# Fitting a nanobody to an acidic, partly hydrophobic helical surface

How can a binder cover exposed aromatic and aliphatic side chains without stranding the charged groups between them? That is the problem at this mostly helical, acid-rich site on a transposase IS200-like domain-containing protein from an Ignavibacteria bacterium. All structures and binding effects here are inferred by computation, not observed.

Target sequence: MTTRKLQPNTNTFYFITFTCYEWISLFEITNLYNYIYECFDHLELQRIYNCGYVIMPNHLHMLVYMAHTERTINKIIGESKRFMAYEIVNRLKKLSRFDLLNVLGESVTQHERRRSTMYLDHRKTLKK

Starting nanobody (VHH): QVQLQESGGGLEQPGGSLRLSCATSGVNFDDFILGWYRQAPGKQRELVATFLGGTPASYADFVEGRFTISRDNAKNTVYLQMNGLRPEDTAVYYCHARNLRGRSSDGYDYWGQGTQVTVSS

The two are predicted to dock like this:
């Protein structure tokens, strides 16, 4: 069986938003801002260049340019979401915020079959 | 001073396996993005696999589950386990480190000299 090649939508701009579960200020509570900049560096290695951003306590907006690559924007952004979610949990544990861990854990348990990291959602819009 | 040295390349048959090693010095793994790239003749260098922050790994789509990046912090070594090798995997494989504490785009990237992987048709 021949493998089908999918041409990703590249050489274009995306407007991407990450939103914290229930508008909880998880970025502020965990002081995630330095890690978000590290995620920007990682995106650059994947040929996604940050053109501008706003980081709020409970959500992130960014405009990015995606240069040519064999990967889709959805896969790359999904990885960034999982990376941030992992780090948020690690920091909440260090802060002994078990109240928030329980809230986030209950949400994941209810939707476990459908989502693996549901306390961060993201959206993208293709722009030219 | 950051130094990266690859090893473990060689000639293999299709379906075979190789493990690449990258010995590092001057690299605190929690402060760097670590990864593997490859460059085939006449092609641009392309990402194979990376770590961010020391835990989650990212893979290029062409890996198709055949390769696994790992690390041994005690030995300051990053590995690429390559299984199910195909002729199109023939390339020079480079170890890469990006300093997460750098704020400039001007040379926070470090590269090894590369190791040749050849998969005969």
């Amino acid at each position: 069986m021949t493998t089908r090649k999918l041409q990703p939508n590249t050489n274009t701009f995306y407007f991407i938003t990450f939103t914290c579960y229930e508008w909880i200020s998880l970025f502020e509570i965990t002081n995630l801002y330095n890690y978000i900049y590290e995620c920007f560096d990682h995106l650059e290695l994947q040929r996604i260049y940050n053109c501008g951003y706003v980081i709020m306590p409970n959500h992130l907006h960014m405009l990015v340019y995606m240069a040519h690559t064999e990967r889709t924007i959805n896969k790359i952004i999904g990885e960034s979401k999982r990376f941030m979610a992992y780090e948020i949990v690690n920091r909440l544990k260090k802060l002994s915020r078990f109240d928030l861990l329980n809230v986030l854990g209950e949400s994941v348990t209810q939707h476990e079959r459908r989502r693996s990291t549901m306390y961060l959602d993201h959206r993208k819009t293709l722009k030219k | 001073q950051v130094q990266l040295q690859e090893s473990g390349g060689g000639l293999e048959q299709p379906g075979g396996s190789l493990r690449l090693s990258c010995a590092t010095s001057g690299v605190n793994f929690d402060d760097f993005i670590l990864g593997w790239y490859r460059q085939a003749p006449g092609k641009q260098r392309e990402l194979v696999a990376t770590f961010l922050g020391g835990t989650p790994a990212s893979y290029a789509d062409f890996v198709e589950g055949r390769f696994t990046i790992s690390r041994d912090n005690a030995k300051n070594t990053v590995y690429l386990q390559m299984n199910g090798l195909r002729p199109e995997d023939t390339a020079v494989y480079y170890c890469h480190a990006r300093n997460l504490r750098g704020r400039s785009s001007d040379g926070y990237d470090y590269w090894g000299q590369g190791t040749q992987v050849t998969v005969s048709s």

Residues are numbered sequentially along each chain. Every substitution is in the nanobody, and each candidate is built from and compared with the current lead, initially the starting design.

## Pro56→Phe, Leu100→Phe

Problem: What follows from placing phenylalanines in CDR2 and CDR3?

Solution: The candidate ranks better and becomes the current lead. Pro56 packs against target Phe83, while Phe56 also reaches Tyr86, plausibly a good match between aromatic rings. Phe100 lies against target Glu38 and Asp41, as leucine does. Elsewhere, binder Arg98 gains a salt bridge to target Asp41, while binder Ser58 loses hydrogen bonds. Neither substitution can be credited alone.

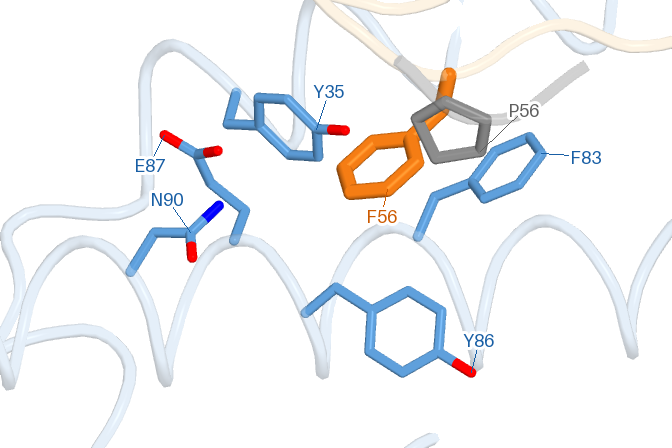
Pro56→Phe near target Phe83 and Tyr86, with the old side chain gray, the new one orange and target residues blue. Each close-up shows one of several predicted models, with close polar atoms joined by dashes; a bond that most other predictions lack is treated as absent in the text.

## Leu52→Met, Gly102→Ile

Problem: How does the design fare with methionine in CDR2 and isoleucine in CDR3?

Solution: It is expected to be a stronger binder, and both substitutions carry forward. Met52 keeps leucine's target partners: Tyr35, Glu38, Cys39, His42 and Phe83. Neither Gly102 nor Ile102 steadily touches the target. Flexible methionine may fit more comfortably, but the contacts do not explain the gain.

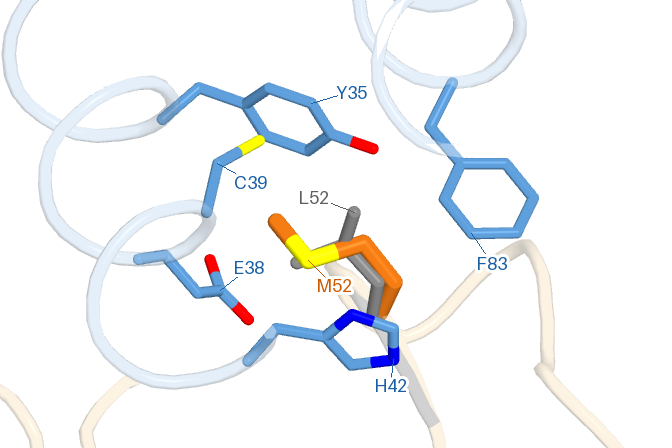
Leu52→Met among target Tyr35, Glu38, Cys39, His42 and Phe83.

## Thr55→Arg, His96→Phe

Problem: What comes of a positive charge in CDR2 and a nonpolar ring in CDR3?

Solution: The candidate ranks about the same, so the current lead stays. Thr55 has no lasting contact, whereas Arg55 forms a salt bridge with target Glu87. Phe96 rests on target Leu45, like the histidine it replaces. An exposed salt bridge may barely repay the cost of displacing water.

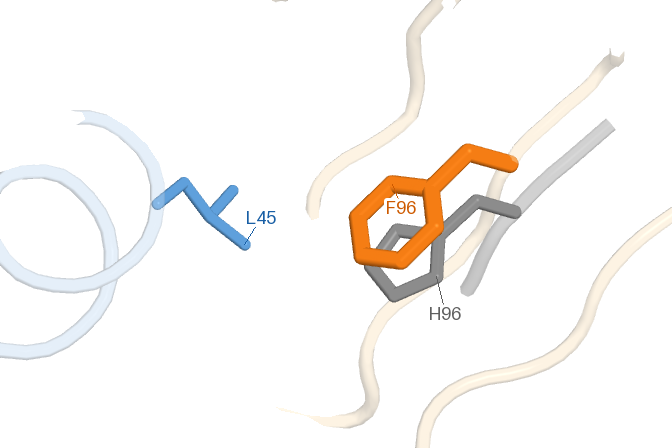
His96→Phe beside target Leu45.

## Met52→Trp, Thr55→Arg, His96→Phe

Problem: What if tryptophan at CDR2 position 52 joins that same pair?

Solution: This combination ranks worse and is set aside. Trp52 retains methionine's partners and adds target Ser80, while Arg55 and Phe96 again meet target Glu87 and Leu45. Only Trp52 distinguishes this candidate from the previous one, so it is unfavorable in this setting, perhaps because its bulk is hard to accommodate here.

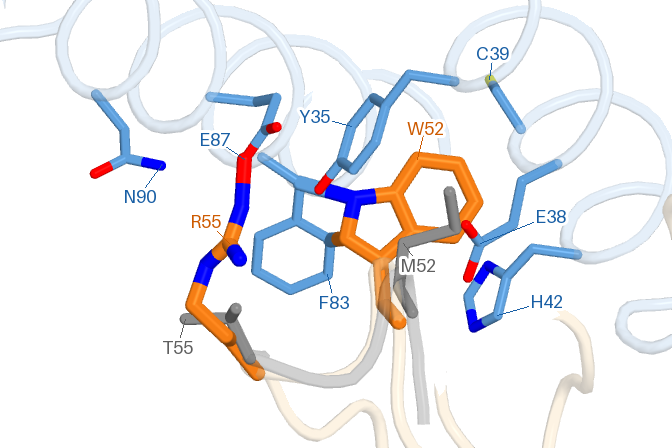
Met52→Trp and Thr55→Arg, with target residues including Tyr35, His42, Phe83 and Glu87.

## Ile33→Pro, Phe51→Trp

Problem: What happens with proline in CDR1 and a larger ring in CDR2?

Solution: The candidate ranks far worse, and its placement on the target becomes uncertain. In the current lead, Ile33 covers target Glu38, Asp41, His42 and Leu45, while Phe51 only grazes His42. Proline could distort the backbone supporting that packing, or tryptophan could crowd the nanobody itself.

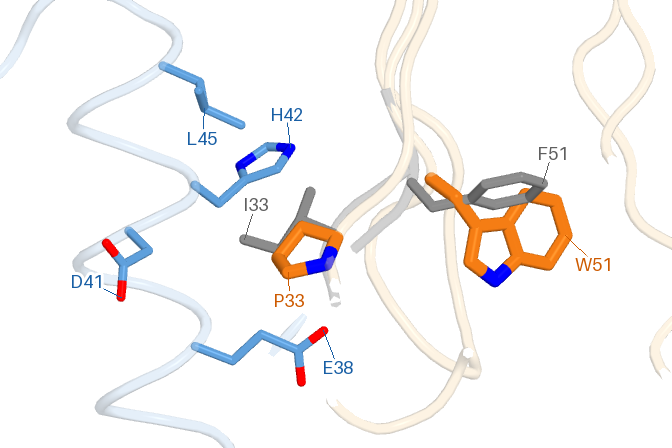
Ile33→Pro and Phe51→Trp laid onto the earlier pose, near target Glu38, Asp41, His42 and Leu45.

## Ala57→Lys, Phe100→Tyr

Problem: How do a lysine in CDR2 and an added hydroxyl in CDR3 affect the design?

Solution: A much weaker binder is expected, with no reliable docking arrangement. Ala57 only brushes target Phe83, and Phe100 packs against target Glu38 and Asp41. A long, charged lysine may fit poorly where alanine sits, but its effect cannot be separated from the tyrosine's.

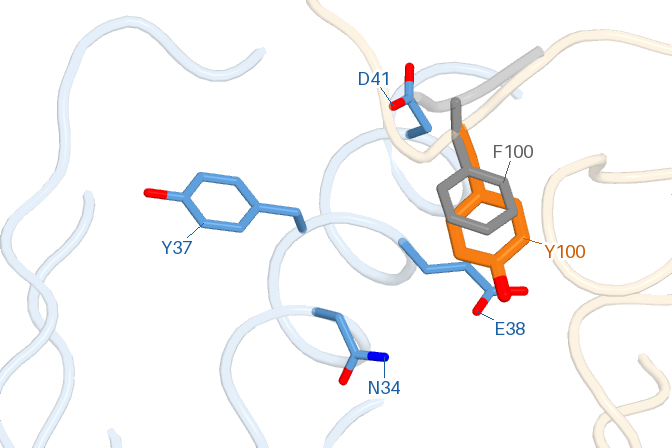
Phe100→Tyr overlaid on the earlier pose, with target Asn34, Tyr37, Glu38 and Asp41.

## Phe51→Tyr, Ala57→Val, Phe100→Asp

Problem: What results from two larger CDR2 side chains and an acid in CDR3?

Solution: The design ranks far worse and cannot be placed with confidence. Asp100 would trade a ring lying on target Glu38 and Asp41 for a negative charge, making repulsion a plausible cause. Positions 51 and 57 hardly touch the target in the current lead, though enlarging them could disturb CDR2.

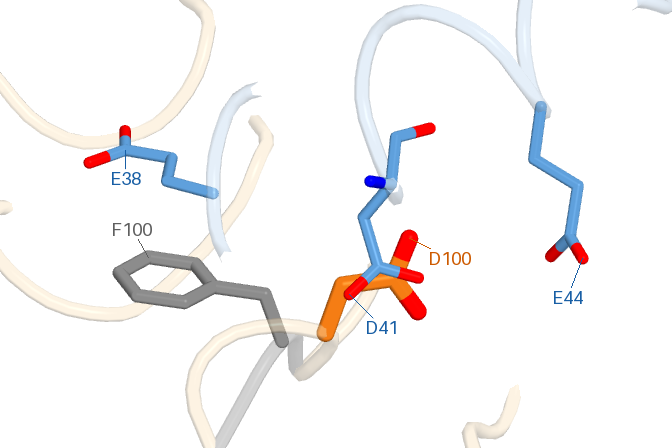
Phe100→Asp laid onto the earlier pose, near target Glu38, Asp41 and Glu44.

## Ile33→Thr, Phe56→Thr, Phe100→Tyr

Problem: What does a hydroxyl-bearing residue in each CDR do?

Solution: This candidate is expected to be a far weaker binder, and no dependable complex emerges. The small, polar threonines would give up Ile33's hydrophobic cover around target His42 and Leu45, and Phe56's ring against target Phe83 and Tyr86. Those losses could account for the result, although Tyr100 may contribute.

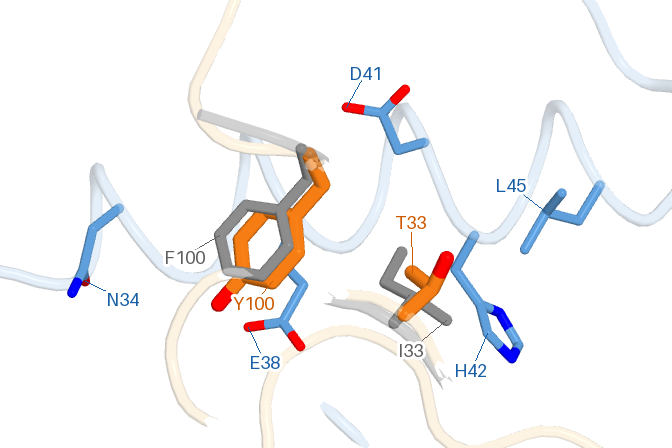
Phe100→Tyr and Ile33→Thr on the earlier pose, with target Asn34, Glu38, Asp41, His42 and Leu45.

## Ala57→Tyr, Arg98→Asp, Asp109→Ile

Problem: How does rearranging CDR3 charges, alongside a CDR2 tyrosine, turn out?

Solution: It ranks far worse, leaving the binding geometry unresolved. Arg98 forms salt bridges with target Asp41 and Glu44 and leans on Leu45, so aspartate there would probably turn attraction into repulsion. Ala57 and Asp109 make only glancing contacts, but their replacements may also matter.

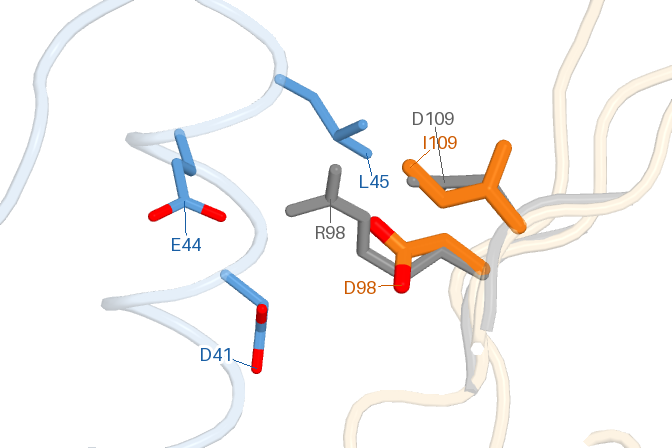
Arg98→Asp and Asp109→Ile overlaid on the earlier pose, near target Asp41, Glu44 and Leu45.

## Met52→Val, Tyr59→Gln, Phe100→Lys

Problem: What is the effect of two smaller CDR2 residues and a lysine in CDR3?

Solution: A weaker binder is expected. Val52 keeps target His42 and Phe83 but loses Tyr35, Glu38 and Cys39. Lys100 gains a salt bridge to target Glu38 but no longer packs on Asp41. Position 59 stays marginal, and binder Ile33 loses some packing. The new charge pairing apparently cannot offset the reduced coverage.

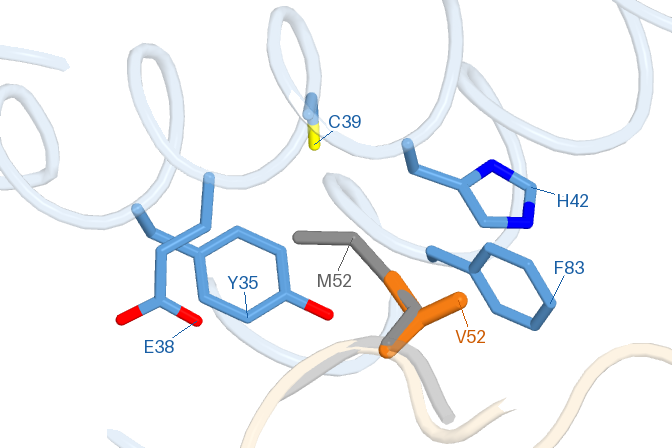
Met52→Val among target Tyr35, Glu38, Cys39, His42 and Phe83.

## Tyr59→Phe, Arg98→Lys, Arg103→His

Problem: What follows from exchanging two CDR3 arginines and removing a CDR2 hydroxyl?

Solution: The candidate ranks far worse. Both arginines form salt bridges with target Asp41 and Glu44 in the current lead. Lys98 merely packs on Asp41, and His103 lies against target Tyr37. Position 59 still just skims target Arg71. Lost ion pairing is the likely cause: lysine lacks arginine's broad hydrogen-bonding group, and histidine is mostly neutral.

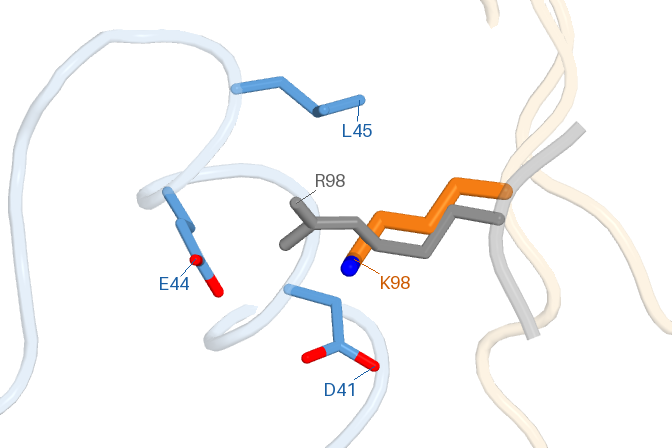
Arg98→Lys beside target Asp41, Glu44 and Leu45.

## Phe51→Asn, Ser58→Gly

Problem: What happens when CDR2 loses a ring and a hydroxyl?

Solution: The design is expected to be a much weaker binder, and its orientation is uncertain. Ser58 hydrogen-bonds to target His42 and Glu79, which glycine has no side chain to do. Phe51 scarcely meets the target, but its ring may support the nanobody's fold. Either loss could be responsible.

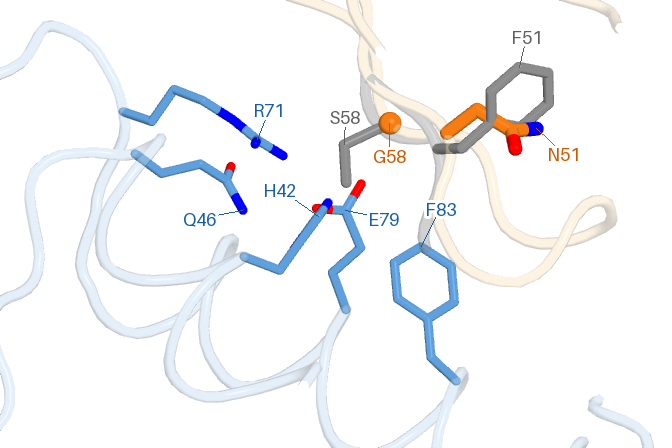
Ser58→Gly and Phe51→Asn laid onto the earlier pose, with target His42, Gln46, Arg71, Glu79 and Phe83.

## Gly53→Thr, Phe56→Trp, Asp109→Arg

Problem: How do bulkier CDR2 residues and a CDR3 charge reversal fare?

Solution: They rank far worse, with no trustworthy placement. Gly53's backbone hydrogen-bonds to target Glu38, and branched threonine may disfavor that conformation. Trp56 may not fit against target Phe83 and Tyr86 as phenylalanine does. Asp109 is peripheral, but Arg109 adds charge to an already basic loop. No cause is isolated.

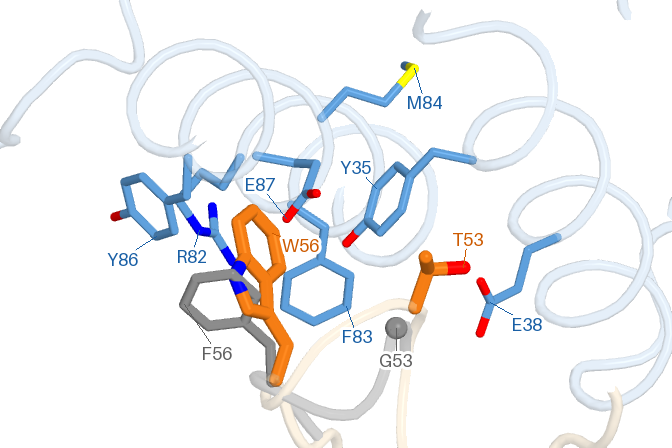
Gly53→Thr and Phe56→Trp on the earlier pose, with target residues including Glu38, Phe83 and Tyr86.

## Met52→Trp, His96→Phe, Asn99→Leu

Problem: What do Trp52 and Phe96 yield when accompanied by leucine in CDR3?

Solution: The candidate ranks better and becomes the current lead, with all three substitutions kept. Trp52 packs against target Tyr35, Cys39, His42 and Phe83, releasing Glu38. Phe96 stays on target Leu45, which binder framework residue Leu47 now joins. Binder Thr50 and the Arg101 backbone gain hydrogen bonds to target His42 and Asp41, respectively, while Gly53 loses its bond to Glu38.

Neither Asn99 nor Leu99 makes a steady contact. Yet the earlier Trp52 candidate differs only in having Arg55 and Asn99, so the surrounding sequence matters, perhaps through loop shape.

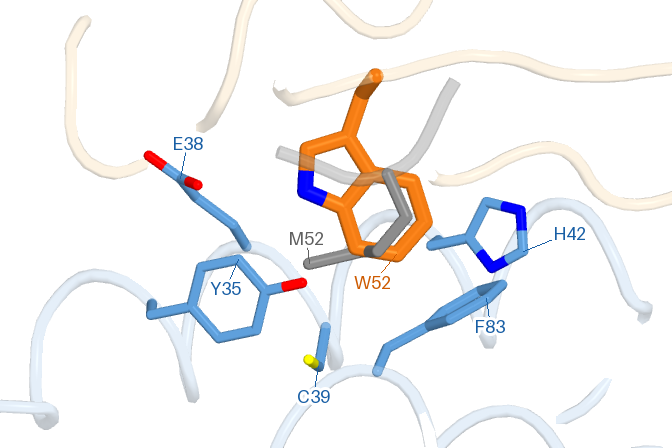
Met52→Trp among target Tyr35, Glu38, Cys39, His42 and Phe83.

## Phe100→Tyr, Arg103→Gly

Problem: What comes of adding a hydroxyl and removing an arginine in CDR3?

Solution: The design is expected to be a weaker binder and is not kept. Tyr100 preserves phenylalanine's packing and adds a hydrogen bond to target His42, but binder Thr50 loses its own bond to that histidine. Gly103 forfeits arginine's salt bridge, made with target Glu38 in this lead. One hydrogen bond seems merely to replace another while an ion pair disappears.

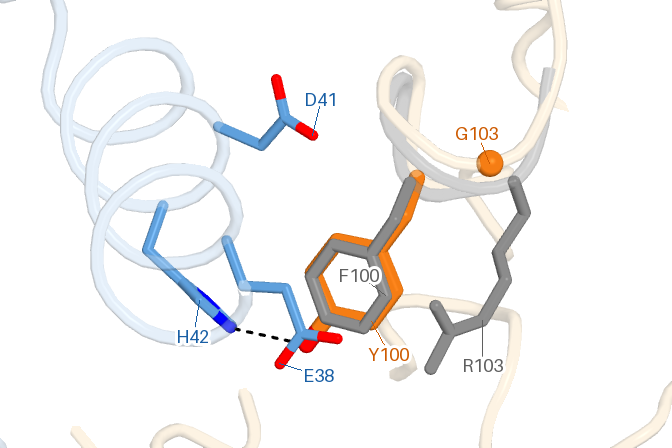
Phe100→Tyr and Arg103→Gly, with target Glu38, Asp41 and His42.

## What this target wants from a binder

The best design carries Leu52→Trp, Pro56→Phe, His96→Phe, Asn99→Leu, Leu100→Phe and Gly102→Ile. It ranks far better than the start, and its interface is predicted with confidence.

Final sequence: QVQLQESGGGLEQPGGSLRLSCATSGVNFDDFILGWYRQAPGKQRELVATFWGGTFASYADFVEGRFTISRDNAKNTVYLQMNGLRPEDTAVYYCFARLFRIRSSDGYDYWGQGTQVTVSS

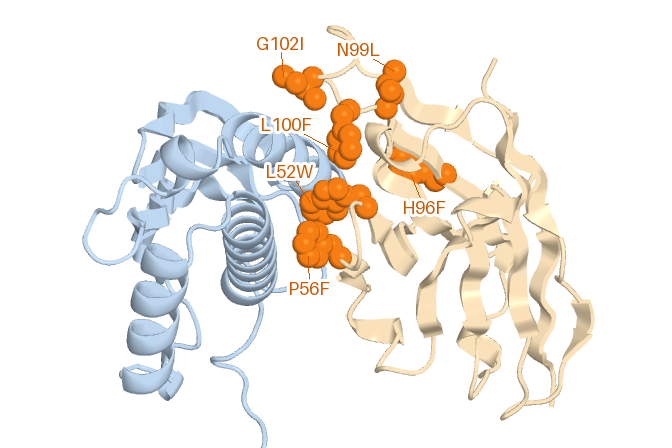
The final complex, with the target pale blue, the binder pale orange and side chains differing from the start shown as orange spheres.

The predictions favor broad nonpolar coverage. Binder position 52 suits a sizeable hydrophobic residue against target Tyr35, Cys39, His42 and Phe83: methionine or, depending on context, tryptophan. Phe56 meets target Phe83 and Tyr86, and Phe100 covers target Glu38 and Asp41. Binder Ile33, Leu47 and Phe96 surround target Leu45, while Ile102 now packs on target Asn34 and Tyr37.

They also favor arginines at binder positions 98, 101 and 103, facing target Glu38, Asp41 and Glu44. Small hydroxyl-bearing residues supply hydrogen bonds, Thr50 to target His42 and Ser58 to target Gln46, Arg71 and Glu79. Binder Asp61 pairs with target Arg71 and Lys75.

The predictions argue against acids at binder positions 98 and 100, replacing Arg98 or Arg103, and shrinking the hydrophobic residues at 33, 52 and 56. Every candidate altering Phe51 or Ala57 also ranks far worse, despite their slight contacts. These warnings all come from combined substitutions, so the blame on any single position remains an inference.